The starting design was an 89-residue helical minibinder, modelled against the cell wall hydrolase SleB domain-containing protein of Candidatus Thorarchaeota archaeon SMTZ-45.

Target sequence: MNGEGQVYTADAINPLDVDSTLMAKMIFAEDAGGGPQAWIAVGNAALNRLKSGRYGKSLSQVIKGMSSAIQTKSPQWQKADNLEFNDFEQRVFNKIKDVTDGLVSGKIPDTIKGATHFENLNRFPLPYWAKDMDAVARVGRHTYFREKPRLDTKKGE

Starting binder: MTLEEKLKKLLELFSENGGWQKNAVKGGLTIESVKWLIDYLKEEIEITEEELKKVNKKDKKKIEKLKKKKEDYEKILELFKEVLEDMEK

Modelled complex:
């Protein structure tokens, strides 16, 4: 549809934009105040989970499985899910979306060395799963952890 | 004010309009996140100033609302600058 009576089909939907939007909503709910470098790191953890094949077959599955804000339907998630932002919130969401567009298109490199897990060790003790992982980066308020290579030798389970 | 008192005041100032900012303070601030928040607030103040230039001079309610918004952002900005100084010591 060009000019008059333009009709958009499902083939016109950009799958990368759908994925980028969901990632931005998750980051808004989890760490909107962390700033661009923190947003990049959280987004890379999701992409690294997807690449591993262990946490879901789609970015949507990965993100829903990793975010407690989504799982608990936190107030920040509800705002993002419904796109019910005031102007202030909309402007921060747009900045997050710029980052996630870059992440899903491959324009922003991995800054966390393949990490798939993270925790705010300033507020919480070392998680049980971290004992078997390598701490490979600190970005913002989070420490990022990478699985040891032997975990990668098993077929996609 | 102590660092703890500054953080408590930040939580109070965010209570009505900034769930994500309140979560950022509660979750722990870093030097990098505070620097980003300072820059972000400077941008928000500029936006509010531009809105004040464009507002209908007869719309006194909107003028007062925008002035209050700017004032609140300026208070928050100064608190973050003080927090940054404390963190860099």
């Amino acid at each position: 549809m060009n000019g008059e009576g333009q009709v958009y089909t499902a083939d016109a939907i950009n799958p990368l934009d759908v994925d980028s939007t969901l990632m931005a909503k998750m980051i808004f709910a989890e760490d909107a105040g962390g700033g661009p470098q923190a947003w990049i790191a959280v987004g890379n953890a999701a992409l690294n989970r997807l690449k591993s094949g262990r946490y879901g077959k789609s970015l949507s599955q990965v993100i829903k499985g990793m975010s407690s804000a989504i799982q608990t339907k936190s107030p920040q998630w509800q705002k993002a899910d419904n796109l019910e932002f005031n102007d202030f919130e909309q402007r921060v969401f747009n900045k997050i979306k710029d980052v996630t567009d870059g992440l899903v298109s491959g324009k922003i490199p991995d800054t966390i060395k393949g990490a798939t897990h993270f925790e705010n060790l300033n507020r919480f003790p070392l998680p049980y799963w971290a004992k078997d992982m390598d701490a490979v980066a600190r970005v913002g308020r989070h420490t990022y952890f990478r699985e040891k290579p032997r975990l990668d030798t098993k077929k996609g389970e | 004010m102590t660092l703890e008192e500054k953080l408590k005041k930040l939580l109070e100032l965010f209570s009505e309009n900034g769930g994500w900012q309140k979560n950022a303070v509660k979750g722990g601030l870093t030097i990098e996140s505070v620097k980003w928040l300072i820059d972000y607030l400077k941008e928000e103040i500029e936006i509010t100033e531009e809105e004040l230039k464009k507002v209908n001079k007869k719309d006194k309610k909107k003028i007062e609302k925008l002035k209050k918004k700017k004032e609140d952002y300026e208070k928050i900005l100064e608190l973050f600058k003080e927090v940054l100084e404390d963190m860099e010591k």

The binder sat mainly on its second and third helices. Its Trp20, Trp36 and Tyr40 covered a target surface running from Gly33 and Pro36 to Phe88 and Val92, while its Glu43 and Glu44 formed salt bridges with target Lys95 and Arg91, respectively. The backbone of its second helix hydrogen-bonded to the target loop residues Asn120, Arg123 and Arg141.

All structures and outcomes here were computed, not measured in an experiment.

## Design 1: Gly27→Asn, Glu44→Met

The binder was modified through Gly27→Asn and Glu44→Met, and its predicted affinity fell. The backbone of Gly27 had hydrogen-bonded to target Asn120, while Glu44 had touched target Phe88 and paired with Arg91. Methionine cannot form that salt bridge, but the variant could not be placed reliably, and either mutation may have been responsible. The starting design remained the current lead.

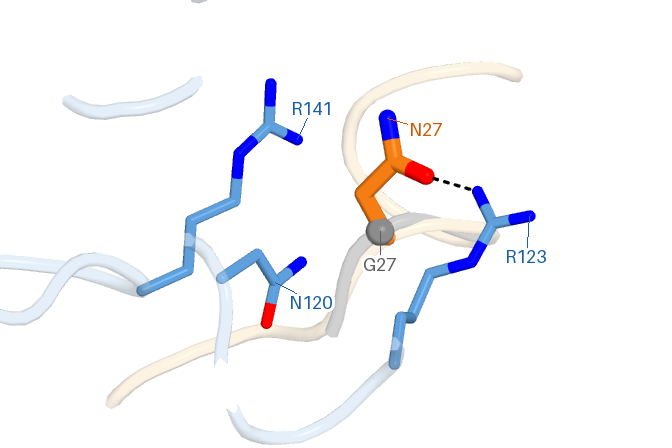
Gly27→Asn, with the old residue in gray, the new in orange, and target Asn120, Arg123 and Arg141 in blue. These views use one predicted model apiece and draw its polar contacts as dashes; the text goes by what most predictions agree on, which may be fewer bonds.

## Design 2: Trp20→Phe

Checked in silico, Trp20→Phe looked like a large upgrade. On the second helix, phenylalanine kept tryptophan's contacts with target Ala32, Gly33, Phe88, Glu89 and Val92, giving up Phe28. Binder Tyr40 gained packing against target Arg91 and a hydrogen bond to the Val92 backbone, while binder Thr30 lost target Arg141. The smaller ring may have let the helices settle more comfortably. This became the current lead.

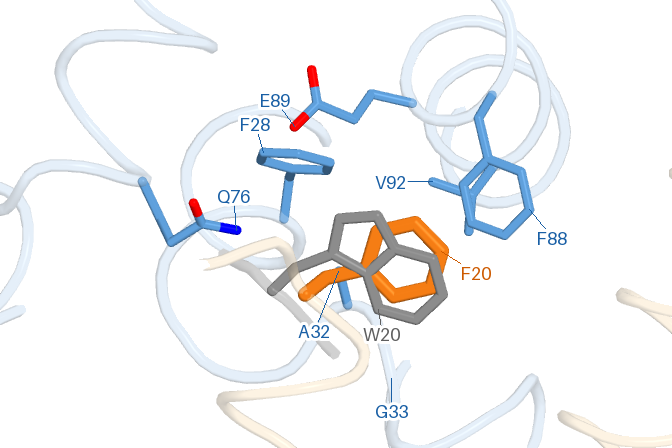
Trp20→Phe among target Phe28, Ala32, Gly33, Phe88, Glu89 and Val92.

## Design 3: Gly18→Phe

The Gly18→Phe variant's affinity was estimated to be lower than that of the current lead. The loop glycine had made no consistent contact. Phenylalanine reached target Phe88, but binder Tyr40 lost its packing against target Arg91, so the new contact may have come at a cost elsewhere. The mutation was set aside.

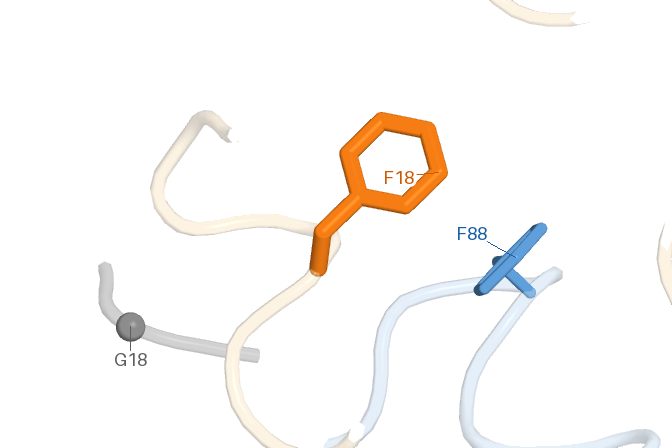
Gly18→Phe beside target Phe88, with the old binder overlaid on the new pose.

## Design 4: Trp36→Asn

Under Trp36→Asn, the interface was predicted to become much weaker. From the third helix, tryptophan had spanned target Gly33, Gly35, Pro36, Trp39 and Val92. Glycines leave backbone exposed for a broad ring to lie on, and a small polar amide probably could not cover it. No dependable complex emerged, and Trp36 stayed.

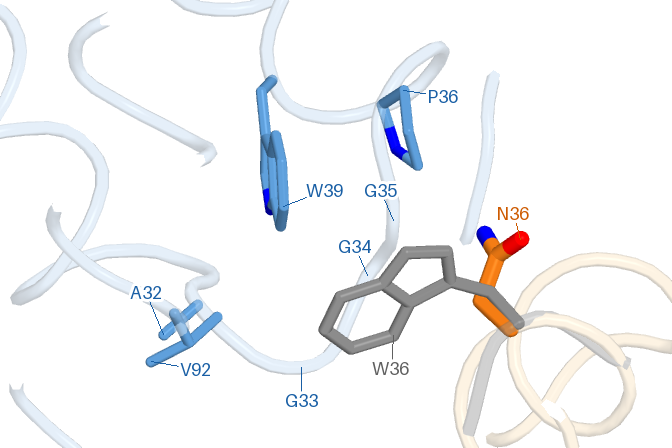
Trp36→Asn overlaid on the earlier pose, near target Gly33, Gly35, Pro36, Trp39 and Val92.

## Design 5: Lys26→Asn

The binder was altered through Lys26→Asn, and its computed affinity dropped sharply. This second-helix lysine had only grazed target Arg123 in the current lead, and the variant's placement was uncertain. The contacts did not explain so large a loss. The mutation was discarded.

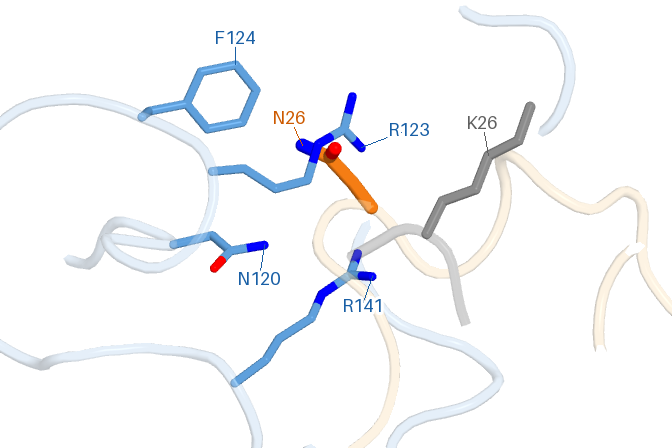
Lys26→Asn overlaid on the earlier pose, near target Asn120, Arg123, Phe124 and Arg141.

## Design 6: Phe20→Tyr, Glu32→Asp, Glu43→Lys

In silico, Phe20→Tyr, Glu32→Asp and Glu43→Lys together looked like a severe downgrade. Tyrosine added a hydroxyl at a largely nonpolar contact, and lysine put a positive charge where Glu43 had paired with target Lys95. Glu32 had only brushed target Gln37. A buried hydroxyl and charge repulsion were both plausible costs, but neither was isolated, and the binding mode was unresolved. None of the three was kept.

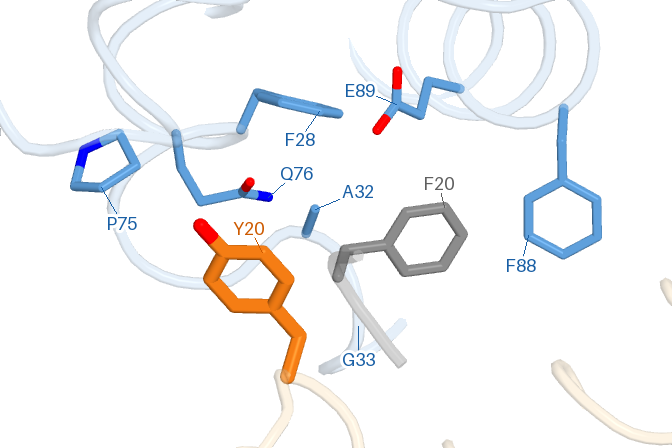
Phe20→Tyr overlaid on the earlier pose, near target Phe28, Ala32, Gly33, Phe88 and Glu89.

## Design 7: Gly19→His, Gly27→Trp, Ser33→Gln

With Gly19→His, Gly27→Trp and Ser33→Gln, affinity was estimated to be far below that of the current lead. Binder Gly19 had skimmed target Gln76, Lys79 and Glu89, binder Gly27 had bonded to target Asn120, and binder Ser33 had rested on target Gly34. Each mutation enlarged a small residue, suggesting crowding, though there was no trustworthy structure to confirm it. The current lead stood.

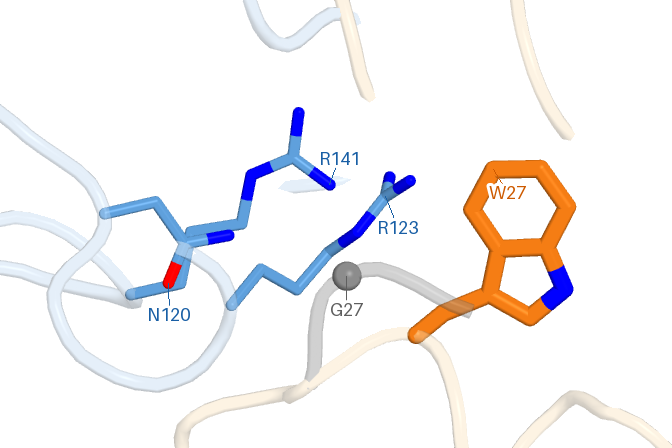
Gly27→Trp overlaid on the earlier pose, near target Asn120, Arg123 and Arg141.

## Design 8: Phe20→Met, Gln21→Glu, Ser33→Ala

Under Phe20→Met, Gln21→Glu and Ser33→Ala, the modelled interface became weaker. Met20 kept the ring's partners except target Glu89, and Ala33 still lay against target Gly34. Position 21 traded packing on target Phe88 for a salt bridge with Lys79, which also brought it near the like-charged Glu89.

Elsewhere, binder Phe14 reached target Phe88, and new backbone hydrogen bonds formed to target Asn86 and Gly33. However, binder Asn23 lost its bond to target Arg141, and binder Ala24 and Trp36 stopped packing on target Gly33. The gains apparently did not repay the losses, and the set was dropped.

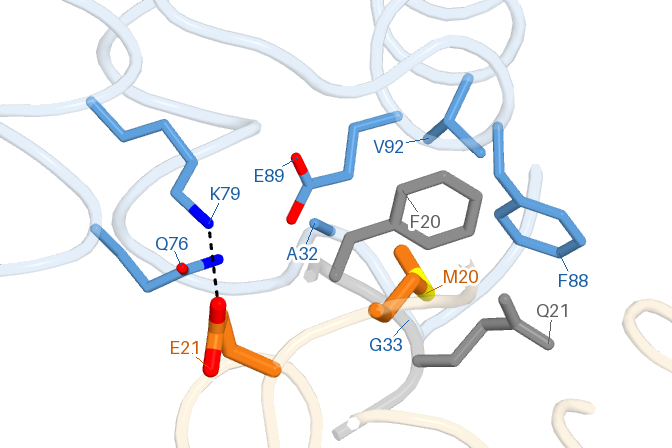
Phe20→Met and Gln21→Glu near target Lys79, Phe88, Glu89 and Val92, with the old binder overlaid on the new pose.

## Design 9: Asn17→His, Asn23→Ile, Leu37→Pro

The binder was changed through Asn17→His, Asn23→Ile and Leu37→Pro, and its predicted affinity fell steeply. The Asn23 backbone had bonded to target Arg141. Binder Asn17 had lightly touched target Lys79 and Asn86, as binder Leu37 had target Gly33. Proline lacks the amide hydrogen that helical bonding needs and may have disrupted the third helix beside binder Trp36, although its effect was not isolated. The variant found no convincing placement and was not kept.

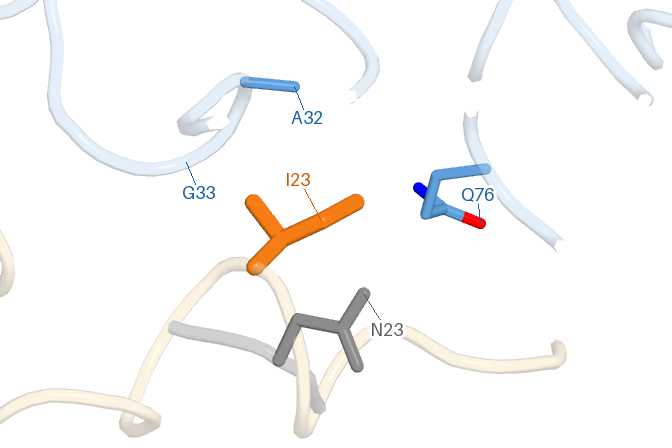
Asn23→Ile overlaid on the earlier pose, near target Ala32, Gly33 and Gln76.

## Design 10: Asn17→Arg, Ile47→Leu

Checked computationally, Asn17→Arg with Ile47→Leu looked like a downgrade. In the loop, Arg17 kept a marginal contact with target Asn86 but not Lys79. On the third helix, leucine packed against target Arg91 as isoleucine had, and binder Glu51 no longer sat near the like-charged target Asp87. These small shifts offered no clear explanation. The current lead was unchanged.

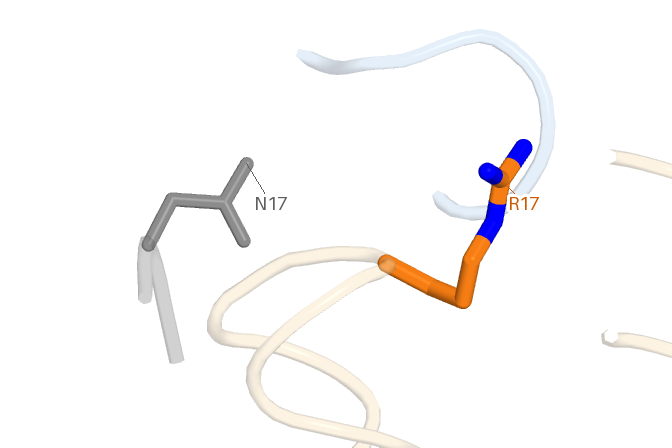
Asn17→Arg, with the old binder overlaid on the new pose and no target residue close enough to draw.

## Design 11: Phe20→Ala

The Phe20→Ala variant's affinity was estimated to be far lower than the current lead's. A methyl group replaced the ring that had bridged target Ala32 and Gly33 to Phe88, Glu89 and Val92, and the complex could no longer be modelled with confidence. Alanine probably left too much space unfilled, so the benefit of shrinking this side chain had a limit. Phe20 stayed.

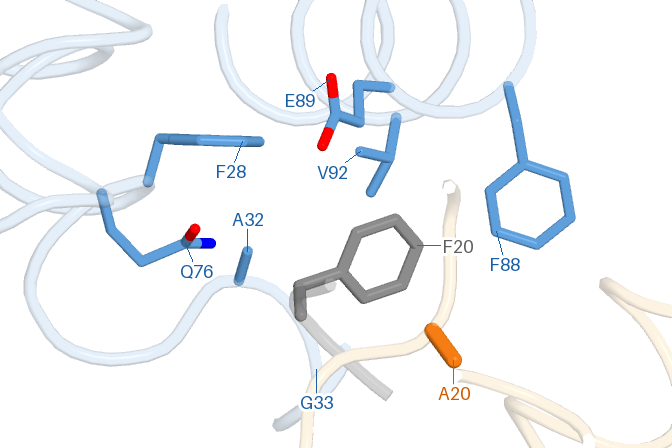
Phe20→Ala overlaid on the earlier pose, near target Ala32, Gly33, Phe88, Glu89 and Val92.

## Design 12: Trp36→Leu

Under Trp36→Leu, the interface was expected to weaken greatly. Leucine kept the position nonpolar, yet, as with asparagine, the binder had no well-defined seat. Together, the two results suggested that the patch around target Gly35, Pro36 and Trp39 needed the breadth of the indole ring, beyond hydrophobicity alone. Trp36 was retained.

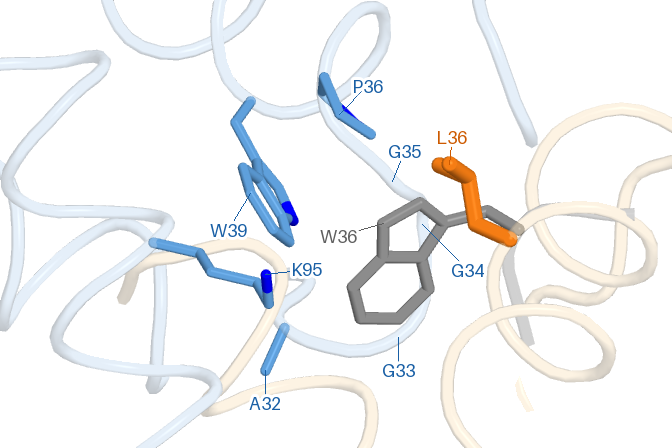
Trp36→Leu overlaid on the earlier pose, near target Gly33, Gly35, Pro36 and Trp39.

## Design 13: Gly19→Glu, Gln21→Met, Tyr73→Lys

The binder was modified through Gly19→Glu, Gln21→Met and Tyr73→Lys, and its predicted affinity rose. Glu19 only grazed target Gln76 and Lys79. Met21 and, on the fourth helix, Lys73 both preserved packing against target Phe88. Lys73 came near the like-charged target Arg91, while binder Lys69 and Tyr40 lost contact with that arginine. Methionine may have suited the aromatic ring better than glutamine, and glutamate may have complemented Lys79, but no single mutation could be credited. All three entered the current lead.

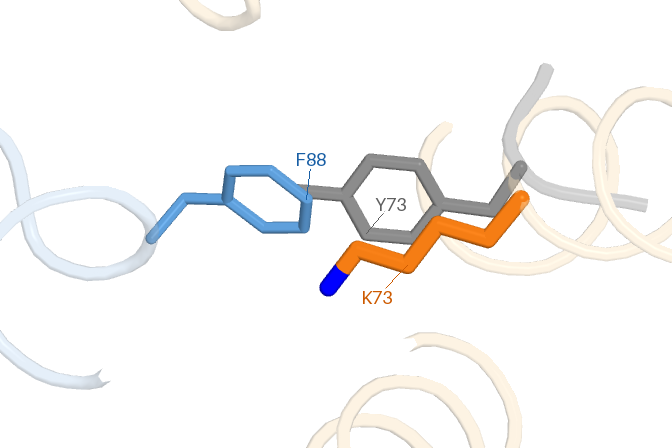
Tyr73→Lys beside target Phe88.

## Design 14: Lys26→Glu, Ile76→Pro

In silico, Lys26→Glu with Ile76→Pro looked like an upgrade. Binder position 26 still only brushed target Arg123, and binder position 76 had no consistent contact before or after. Binder Glu19 now packed against target Gln76, and binder Tyr40 and Lys69 returned to target Arg91. Glutamate near an arginine seemed favorable, but charge alone could not explain why neutral asparagine had fared so much worse than lysine. The cause remained open, and both mutations were carried forward.

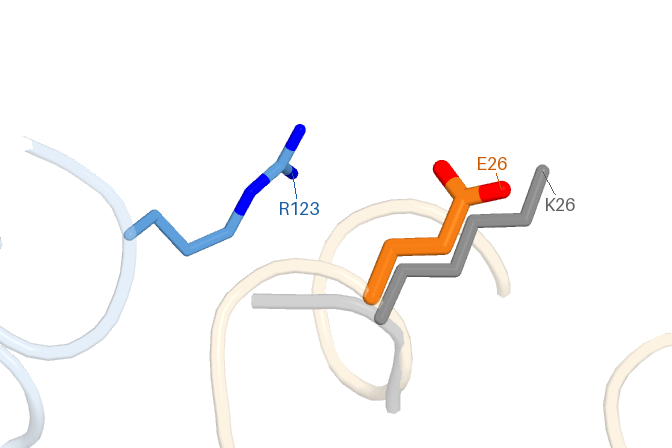
Lys26→Glu beside target Arg123.

## Design 15: Gly18→Phe

On this background, the Gly18→Phe variant's affinity was estimated to be higher than that of the current lead. As in design 3, the ring reached target Phe88 from a previously unengaged loop position, and binder Tyr40 lost its packing on target Arg91. This time, the backbone of binder Glu16 also bonded to target Lys79. The intervening mutations, including nearby Glu19 and Met21, may have helped the loop accommodate the ring. The mutation was kept, showing that a substitution's predicted value can depend on the surrounding sequence.

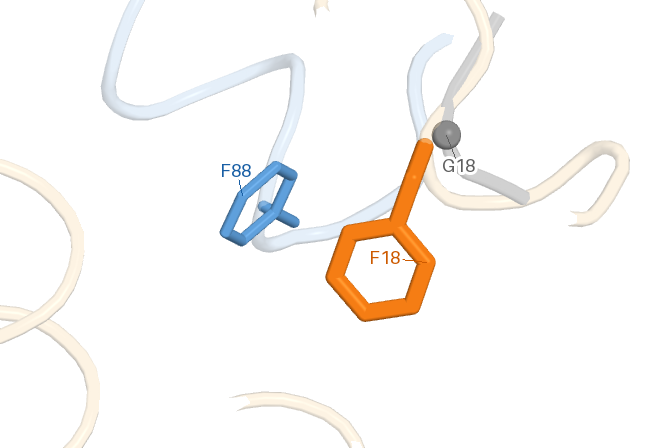
Gly18→Phe beside target Phe88.

## The resulting binder

Design 15 was the best overall, with a confidently modelled interface and predicted binding far better than at the start. It carried Gly18→Phe, Gly19→Glu, Trp20→Phe, Gln21→Met, Lys26→Glu, Tyr73→Lys and Ile76→Pro.

Final sequence: MTLEEKLKKLLELFSENFEFMKNAVEGGLTIESVKWLIDYLKEEIEITEEELKKVNKKDKKKIEKLKKKKEDKEKPLELFKEVLEDMEK

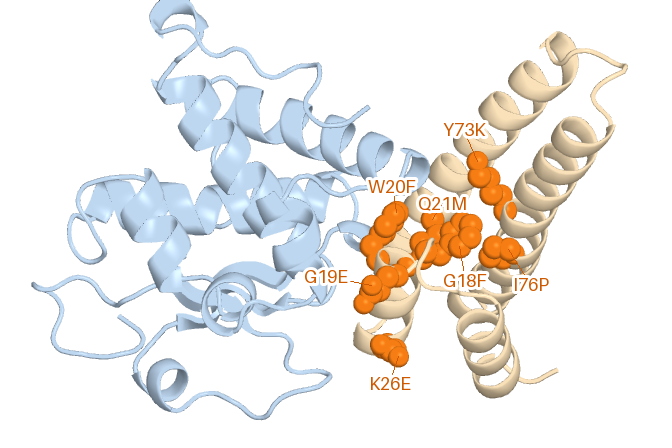
The final complex, with the target in pale blue, the binder in pale orange and the mutated side chains as orange spheres.

The predictions most clearly favored two aromatic anchors on the binder: phenylalanine at position 20, between target Gly33 and Phe88, and tryptophan at 36, across the glycine-rich patch. In the best design, binder Phe18, Met21, Tyr40, Leu41 and Lys73 added packing around target Phe88, although Phe18 helped only in the later background.

Acidic side chains at binder positions 19, 43 and 44 paired with target Lys79, Lys95 and Arg91, respectively, and small residues at 27 and 33 lay close to the target. These preferences were less certain, because those positions were only mutated alongside others.

The predictions disfavored alanine or tryptophan at 20, leucine or asparagine at 36, and asparagine at 26. More tentatively, they argued against bulk at 27 and 33, proline at 37, and giving up the acids at 43 and 44.